User: The target is a DUF6951 family protein from Candidatus Methanomassiliicoccus intestinalis.

Target sequence: MATVVAHMRICDKTHTITATKRSDGDLEIKIASDCPKVAAYGENLGTLSLLDITDYEHSKINAAEMRKDISPTCISPIAIFNAAWLEMGMISQSLAQKVKENSIEFKSEEL

Starting antibody Fv, with heavy (HC) and light (LC) chains each numbered sequentially: VH: EVQLVESGPGLVKPSETLSLTCTVSRFSISDYYLTWIRQPPGKGLEWIGGILHGVYTFYSSWAKSRVTISVDTSKNQFSLKLSSVTAADTAVYYCARSGSDDDPTIGILDLWGQGTLVTVSS VL: DIQMTQSPSSLSASVGDRVTITCQSIKSNGYLNVGWYQQKPGKAPKLLIYEADTLQSGVPSRFSGSGSGTDFTLTISSLQPEDFATYYCAGLDYKTLGFTFGQGTKVEIK

Structure prediction before any mutation:
Amino acid sequence: MATVVAHMRICDKTHTITATKRSDGDLEIKIASDCPKVAAYGENLGTLSLLDITDYEHSKINAAEMRKDISPTCISPIAIFNAAWLEMGMISQSLAQKVKENSIEFKSEEL
Amino acid sequence: EVQLVESGPGLVKPSETLSLTCTVSRFSISDYYLTWIRQPPGKGLEWIGGILHGVYTFYSSWAKSRVTISVDTSKNQFSLKLSSVTAADTAVYYCARSGSDDDPTIGILDLWGQGTLVTVSS
Amino acid sequence: DIQMTQSPSSLSASVGDRVTITCQSIKSNGYLNVGWYQQKPGKAPKLLIYEADTLQSGVPSRFSGSGSGTDFTLTISSLQPEDFATYYCAGLDYKTLGFTFGQGTKVEIK
């Protein structure tokens, strides 16, 4: 299984996302979050197919019905892709351990 | 010790189907991305297709219409069928594992079979 | 499909020479896991370098890799007699889970 943690500092929420490969090849997604909307998103998401993580247009992760209550700026959908890709071997585990994180940085002083 | 072994007929007639089997030992097909690669005599390596975790199949653009990859998990084997062969399909065929014992990450081919020559000749 | 362009197609060198082989990806739209492979006549390819710059276990330290994005390099710091072979780069396209190999570089005795 693979785990990623999304730290949403602008809303002070944390999303812990675990992707587990099933014997049928599909992914089980579990989200532990102190954001009720993201927690509900995770519960409604259920299992993902390989197409859900590679076909962005038709992915359940991006479906309007699935995302209707979460902010467009919430990184939880992107974190799900990262956890799924890590579990499926599509992101290098050694590189992920080396770099630790991706980030979005608000440039100070000009805001 | 050999962990991947290709087997099948060394000679195939034009327009017929090339059929090869890779027998895997010491690891499970269900844990890795396994691939078929070929090399025409005196030429470079060409990826044909693969199977991820014994479930999902992928094919190169040229292979999609002619190639079927399948598995037999009870024998820990995966197979290649290439239909409608021509002389251009004469090559050494390899099966290979993507990943390593410590890191099953897709993207490297760490373990290769010895290869088997298939000649397409009338 | 991504394209991997390798340069040069062949080179001649003497024992002790520093050898550099380059590989460029074309139409890559994302992260590539680039590997370098050595192949001797009648043998299967052997992995030398993975993730562009990480040395495979059991590979001599005279081999090194570098690069990121679209440009990658294999370097042999001091060529040995056993290093005369053909070298391939390869990358994975994560959109299709397909491998693409460079066309190969034959390293010959001068």
């Amino acid at each position: 299984m693979a785990t990623v943690v999304a730290h949403m500092r602008i809303c002070d929420k944390t999303h812990t996302i675990t992707a587990t490969k099933r014997s049928d090849g599909d992914l089980e997604i579990k989200i532990a979050s102190d954001c009720p909307k993201v927690a509900a998103y995770g519960e409604n998401l259920g299992t993902l197919s390989l197409l859900d993580i590679t076909d962005y247009e038709h992915s359940k992760i991006n479906a309007a019905e699935m995302r209707k209550d979460i902010s467009p700026t919430c990184i939880s959908p992107i974190a799900i892709f990262n956890a799924a890709w890590l579990e499926m071997g599509m992101i290098s585990q050694s590189l992920a351990q080396k770099v630790k994180e991706n980030s979005i940085e608000f440039k100070s002083e000009e805001l | 010790e050999v962990q991947l072994v290709e087997s099948g007929p060394g000679l195939v007639k034009p327009s017929e189907t090339l059929s090869l089997t890779c027998t895997v030992s010491r690891f499970s097909i269900s844990d890795y991305y396994l691939t078929w690669i070929r090399q025409p005599p005196g030429k470079g390596l060409e990826w044909i297709g693969g199977i991820l975790h014994g479930v999902y199949t992928f094919y190169s653009s040229w292979a999609k219409s002619r190639v079927t990859i399948s598995v037999d998990t009870s024998k820990n084997q995966f197979s290649l069928k290439l239909s409608s062969v021509t002389a251009a399909d004469t090559a050494v065929y390899y099966c290979a594992r993507s990943g390593s014992d410590d890191d099953p990450t897709i993207g490297i081919l760490d373990l290769w079979g010895q290869g088997t020559l298939v000649t397409v000749s009338s | 499909d991504i394209q991997m362009t390798q340069s040069p197609s062949s080179l001649s060198a003497s024992v002790g020479d520093r050898v550099t082989i380059t590989c460029q990806s074309i139409k890559s739209n994302g992260y590539l896991n680039v590997g370098w492979y050595q192949q001797k006549p009648g043998k299967a390819p052997k992995l030398l370098i993975y993730e562009a710059d990480t040395l495979q276990s059991g590979v001599p330290s005279r081999f090194s890799g570098s690069g990121s994005g679209t440009d990658f390099t294999l370097t042999i710091s001091s060529l040995q007699p056993e290093d005369f072979a053909t070298y391939y780069c390869a990358g994975l396209d994560y959109k299709t889970l397909g491998f693409t190999f460079g066309q190969g570089t034959k390293v010959e005795i001068k």

All structures and binding outcomes here are computed predictions, not measurements.

Would the binder bind better or worse after LC Leu97 to Glu?

Expert: Far worse, by prediction. LC Leu97 rests against target Met90, and with Glu the binder has no reliable placement. A charged group probably suits that nonpolar contact poorly.

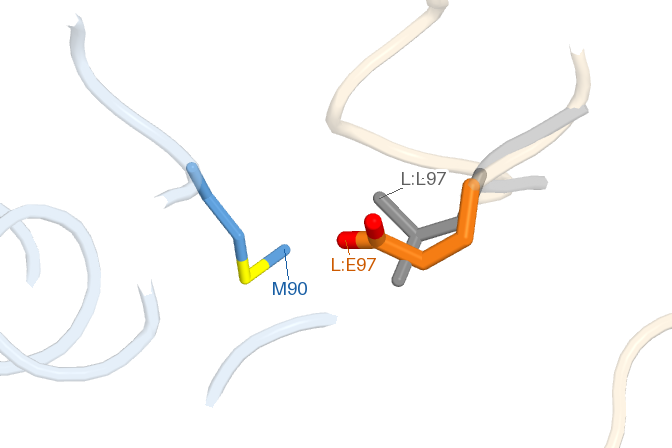
LC Leu97 to Glu, overlaid on the baseline pose, with the old side chain gray, the new one orange and target Met90 blue. Only one of the repeated predictions is pictured each time, with dashes for its possible hydrogen bonds; the text counts only contacts that most of the models share.

User: Categorise HC Leu52 to Asn, Tyr56 to Arg and Ile106 to Trp, with LC Tyr31 to Asn.

Expert: Predicted to be affinity-reducing. In the baseline, HC Tyr56 hydrogen-bonds to target Gly25, Asp26 and Leu50, HC Ile106 lies against target Gly89, and the other two make glancing contacts. The variant's pose is uncertain, and no single edit can be blamed.

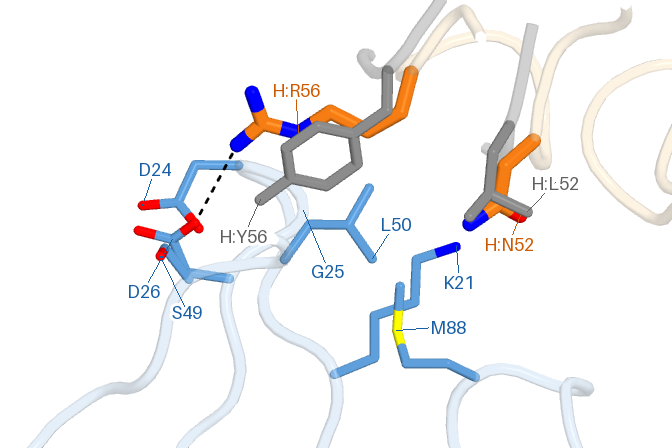
HC Tyr56 to Arg and Leu52 to Asn, with target Gly25, Asp26, Leu50 and Met88.

User: Is the HC Tyr56 to Phe variant predicted to bind more strongly?

Expert: No, it appears to bind far more weakly, with no dependable pose. Phe keeps the ring that meets target Gly25 and Leu50, but lacks the hydroxyl for hydrogen bonding to their backbones and to target Asp26. That polar network seems essential.

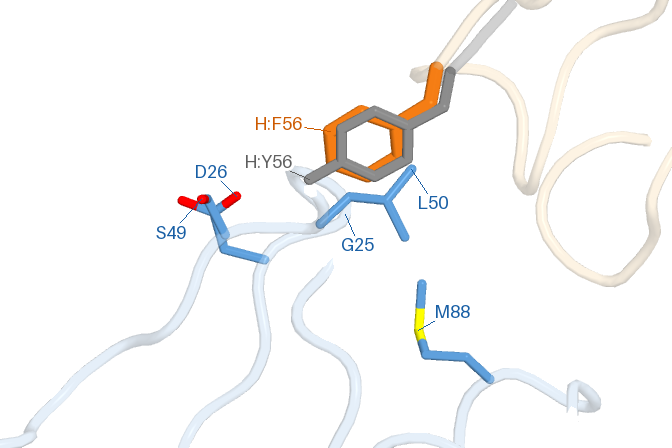
HC Tyr56 to Phe, with target Gly25, Asp26 and Leu50.

User: Where does HC His53 to Tyr with HC Pro104 to Lys land relative to the baseline?

Expert: Above it in predicted binding, so it becomes the baseline. HC Tyr53 keeps the packing on target Lys21 and Met88 and adds a hydrogen bond to the latter's backbone. Where proline only grazed target Gln93, HC Lys104 meets target Glu87 through packing, a salt bridge and a bond to its backbone. Either edit could explain the gain. Elsewhere, LC Tyr31 settles against target Ser92, while HC Val55 and Asp103 loosen their contacts.

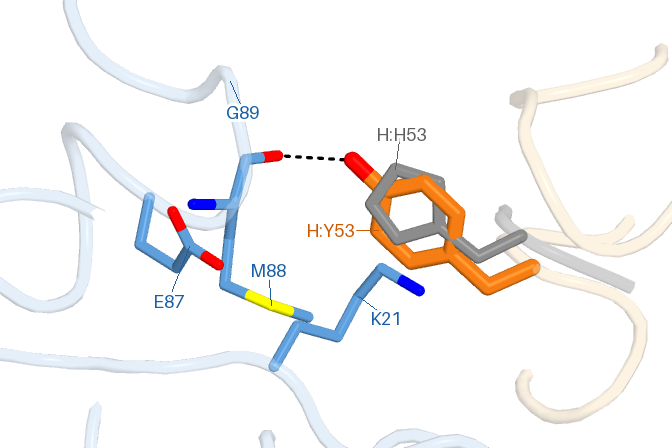
HC His53 to Tyr, with target Lys21, Glu87, Met88 and Gly89.

User: Would binding be better or worse after HC Asp103 to Ser and Ile106 to Leu?

Expert: Neither, it is expected to be similar, so the baseline stays. HC Leu106 preserves the packing and backbone-to-backbone bond with target Gly89. HC Ser103 and the HC Lys104 backbone gain hydrogen bonds to target Gln93, without evident benefit.

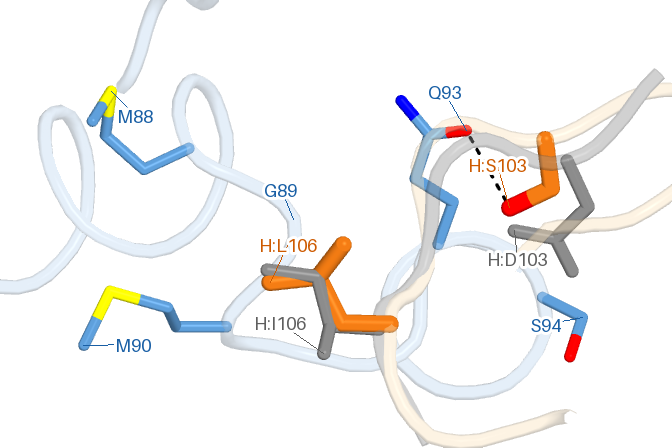
HC Ile106 to Leu and Asp103 to Ser, with target Gly89 and Gln93.

User: Categorise HC Val55 to Tyr, Asp103 to Asn and Ile106 to Leu, with LC Tyr94 to Lys.

Expert: Strongly affinity-reducing, as modelled, with no trustworthy pose. Putting a charge where LC Tyr94 lay against target Trp85 and Met90 is a plausible cause, though this step does not isolate it.

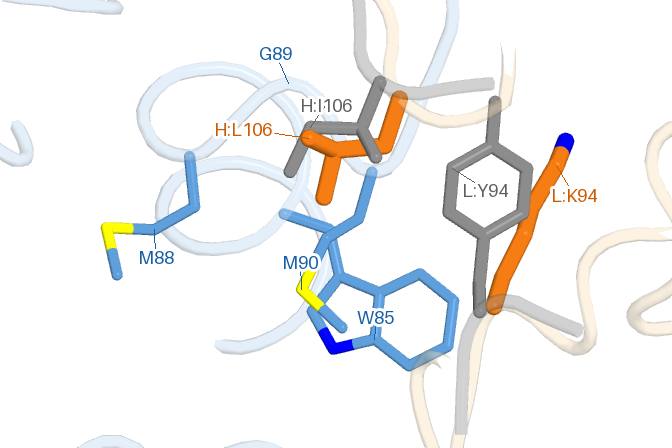
LC Tyr94 to Lys and HC Ile106 to Leu, with target Trp85, Gly89 and Met90.

User: Is the HC Phe58 to Leu variant predicted to bind more strongly?

Expert: Yes, it appears to, and it becomes the baseline. HC Leu58 gives up the ring's contact with target Leu50, while LC Leu97 gains packing on target Leu50 and Met90. The smaller side chain may let the light chain settle against these nonpolar residues.

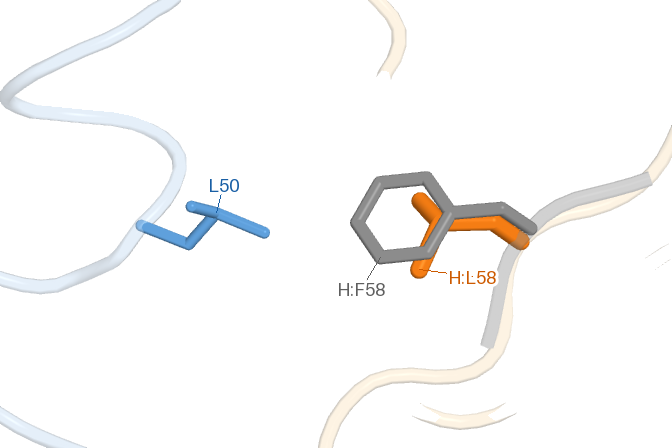
HC Phe58 to Leu, with target Leu50.

User: Where does HC Asp102 to Gln land relative to the baseline?

Expert: On par in the predictions, and it is not kept. Both residues only brush target Gln93, so the charge here seems to matter little.

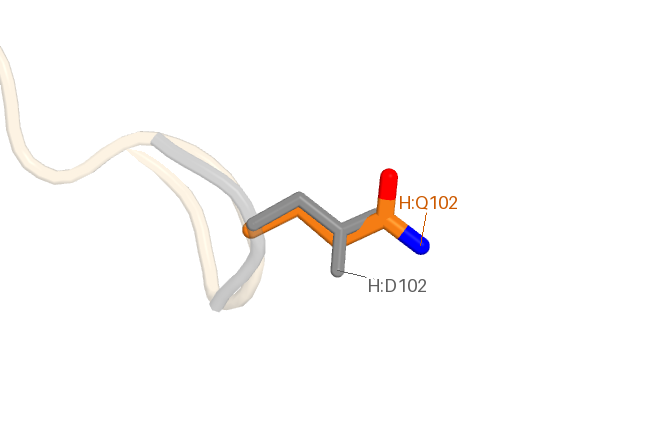
HC Asp102 to Gln, with no target residue near enough to show.

User: Would binding be better or worse after HC Ile106 to Ser?

Expert: Far worse, as computed, and the pose becomes uncertain. Ser could in principle keep the backbone bond to target Gly89. Since Leu is tolerated, nonpolar bulk against that glycine is probably what is missing.

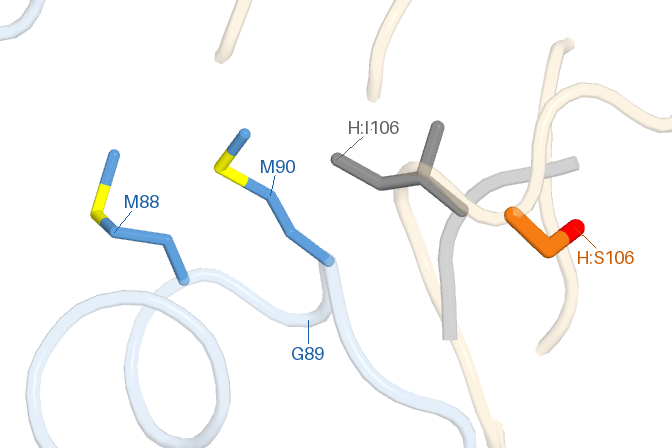
HC Ile106 to Ser, with target Met88, Gly89 and Met90.

User: Categorise HC Asp103 to Ser and Ile106 to Leu, with LC Tyr31 to Glu and Thr96 to Ser.

Expert: Predicted to be affinity-enhancing, and all four enter the baseline. HC Leu106 still holds target Gly89, and the HC Lys104 backbone gains a bond to target Gln93. LC Lys95 replaces LC Tyr94 against target Trp85. The HC pair was neutral earlier, which hints at a role for the LC edits. Yet LC Glu31 loses tyrosine's contact with target Leu95, and neither new LC residue steadily touches the target, so the cause is unclear.

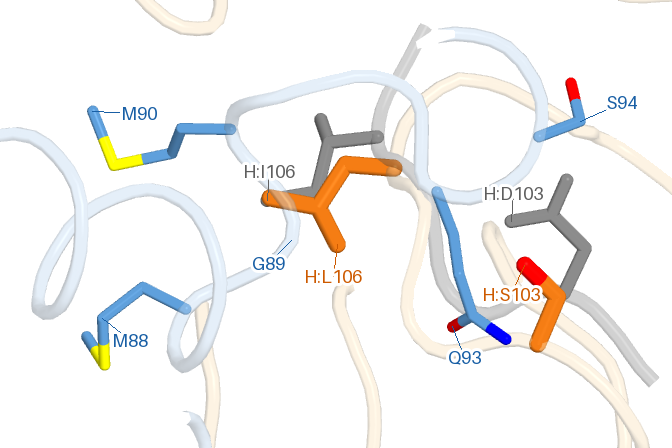
HC Ile106 to Leu and Asp103 to Ser, with target Gly89, Gln93 and Ser94.

User: Is the HC Leu52 to Met variant predicted to bind more strongly?

Expert: No, it appears to bind far more weakly. HC Leu52 sits against target Leu50 in the baseline, and Met leaves no reliable pose. Both are nonpolar, so leucine's branched shape may be what counts.

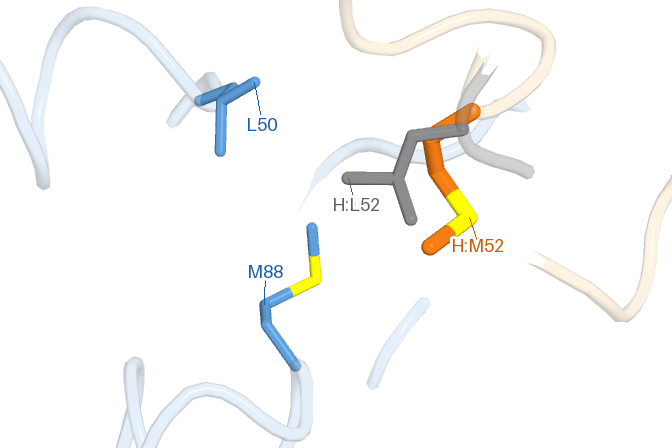
HC Leu52 to Met, overlaid on the baseline pose, with target Leu50 and Met88.

User: Where does HC Tyr53 to Met with LC Tyr94 to Asn land?

Expert: Far below the baseline in predicted binding. HC Met53 still meets target Lys21 and Met88 but loses the hydrogen bond. LC Asn94 trades packing on target Met90 for a bond to its backbone and contact with target Trp85. The contacts just gained by HC Lys104 and LC Lys95 also go. Losing either ring could be responsible.

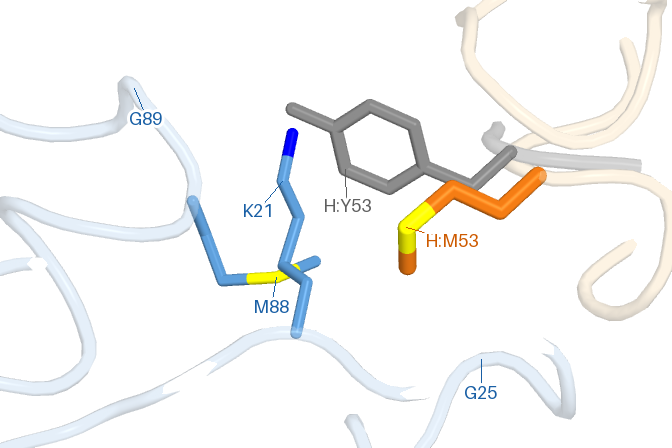
HC Tyr53 to Met, with target Lys21, Gly25 and Met88.

User: Would binding be better or worse after HC Tyr53 to Ile and LC Gly30 to Ser?

Expert: Far worse, by prediction. HC Ile53 loses hold of target Lys21 and Met88, and LC Ser30 loses a faint contact with target Leu95. HC Leu52 also leaves target Leu50, and HC Tyr56 loses its bond to target Asp26. HC Tyr53 may brace its whole loop, although the LC edit could contribute.

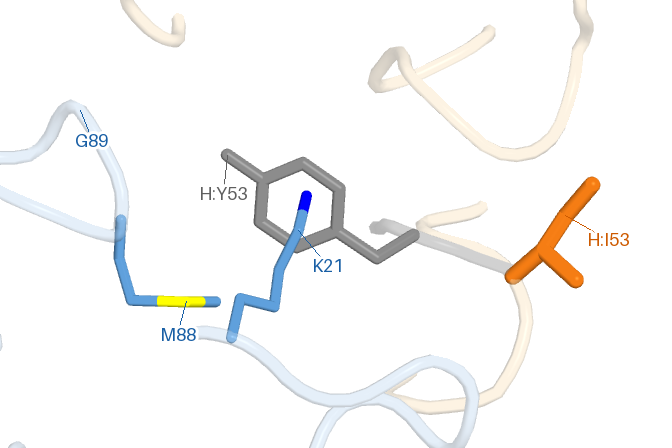
HC Tyr53 to Ile, with target Lys21, Met88 and Gly89.

User: Categorise HC Ser103 to Gln with HC Thr105 to Ser.

Expert: Affinity-reducing, as modelled. HC Gln103 loses a light touch on target Gln93, while HC Ser105 keeps threonine's bond to that residue's backbone and adds one to the backbone of target Ile91. These contacts do not explain the decline.

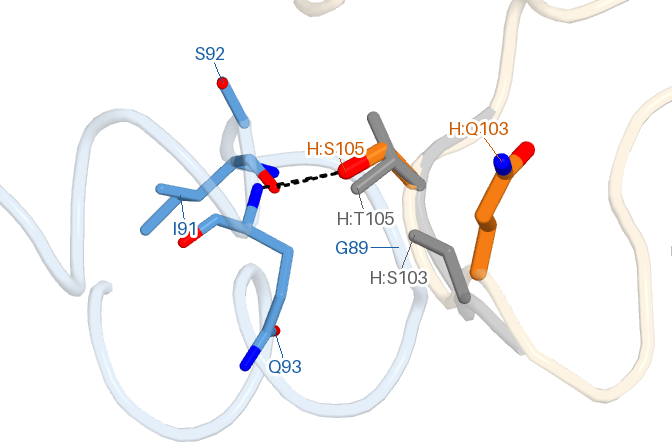
HC Thr105 to Ser and Ser103 to Gln, with target Ile91, Ser92 and Gln93.

User: Is stronger binding predicted for HC Leu52 to Tyr with LC Gly30 to Arg, Tyr94 to Thr and Leu97 to Ile?

Expert: No, it appears far weaker, with no dependable placement. The edits alter side chains that cover target Leu50 and Met90, and add bulk near target Leu95. Disrupted nonpolar packing is plausible, but the effects cannot be separated.

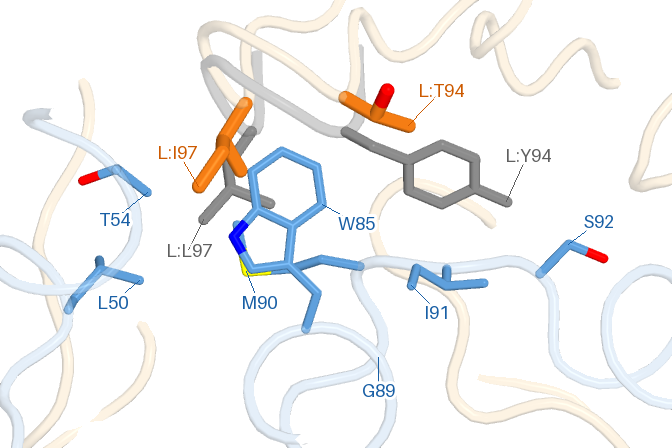
LC Tyr94 to Thr and Leu97 to Ile, overlaid on the baseline pose, with target Leu50, Trp85 and Met90.

User: Where does LC Tyr94 to Ile land relative to the baseline?

Expert: Below it in predicted binding. LC Ile94 still meets target Met90 and also reaches target Trp85, but LC Lys95 loses its contact there. Nonpolar character alone seems a poor substitute for tyrosine's flat ring.

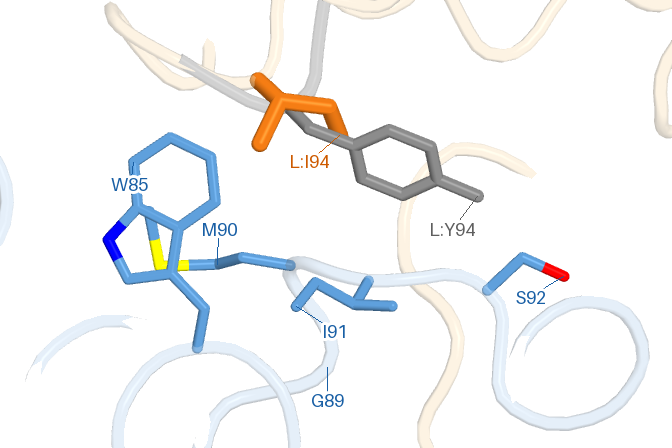
LC Tyr94 to Ile, with target Trp85 and Met90.

User: Would binding be better or worse after HC Tyr53 to His, Ser103 to Asp and Thr105 to Ile, with LC Glu51 to Asn?

Expert: Far worse, as computed. HC His53 and Ile105 lose the bonds to the backbones of target Met88 and Gln93, respectively, and LC Asn51 loses those to target Ser92 and Ser94. New contacts, including hydrogen bonds from HC Asp103 to target Ser92, Gln93 and Ser94, apparently fail to compensate. No edit is isolated here.

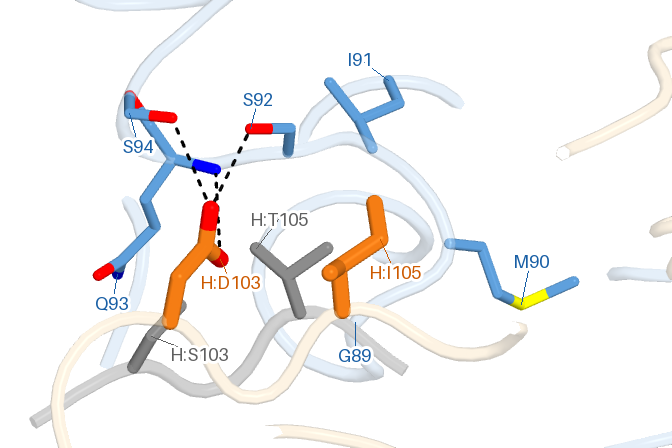
HC Thr105 to Ile and Ser103 to Asp, with target Ile91, Ser92, Gln93 and Ser94.

User: Which design is best overall?

Expert: The current baseline, predicted to bind far better than the start: VH: EVQLVESGPGLVKPSETLSLTCTVSRFSISDYYLTWIRQPPGKGLEWIGGILYGVYTLYSSWAKSRVTISVDTSKNQFSLKLSSVTAADTAVYYCARSGSDDSKTLGILDLWGQGTLVTVSS VL: DIQMTQSPSSLSASVGDRVTITCQSIKSNGELNVGWYQQKPGKAPKLLIYEADTLQSGVPSRFSGSGSGTDFTLTISSLQPEDFATYYCAGLDYKSLGFTFGQGTKVEIK

It carries HC His53 to Tyr, Phe58 to Leu, Asp103 to Ser, Pro104 to Lys and Ile106 to Leu, plus LC Tyr31 to Glu and Thr96 to Ser.

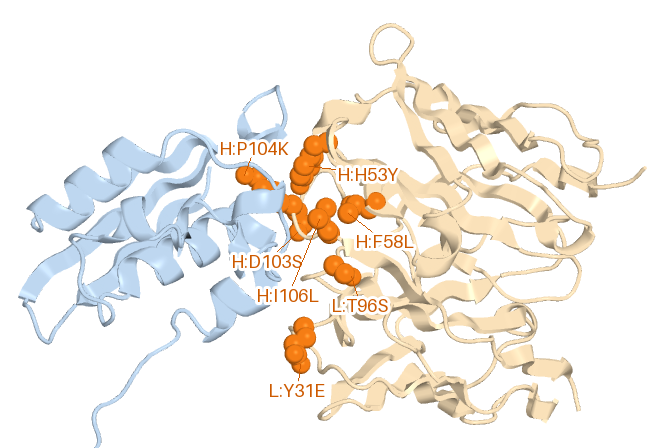
The final complex, with the target pale blue, the binder pale orange and side chains changed from the start as orange spheres.

User: What does this target want from a binder?

Expert: The predictions favor tyrosines that both pack and hydrogen-bond: HC Tyr56 at target Gly25, Asp26 and Leu50, and HC Tyr53 at target Lys21 and Met88. They favor well-fitted nonpolar cover for target Leu50 and Met90 from HC Leu52, LC Leu97 and the LC Tyr94 ring, with Leu over Phe at HC 58 and Ile or Leu at HC 106 against target Gly89.

With less certainty, since these positions change only alongside others, they favor HC Lys104 opposite target Glu87, HC Thr105 at the backbone of target Gln93, and LC Glu51 at target Ser92 and Ser94.

They disfavor removing the HC Tyr56 hydroxyl, a negative charge at LC 97, a small polar residue at HC 106, and even nonpolar swaps such as Met at HC 52 or Ile at LC 94.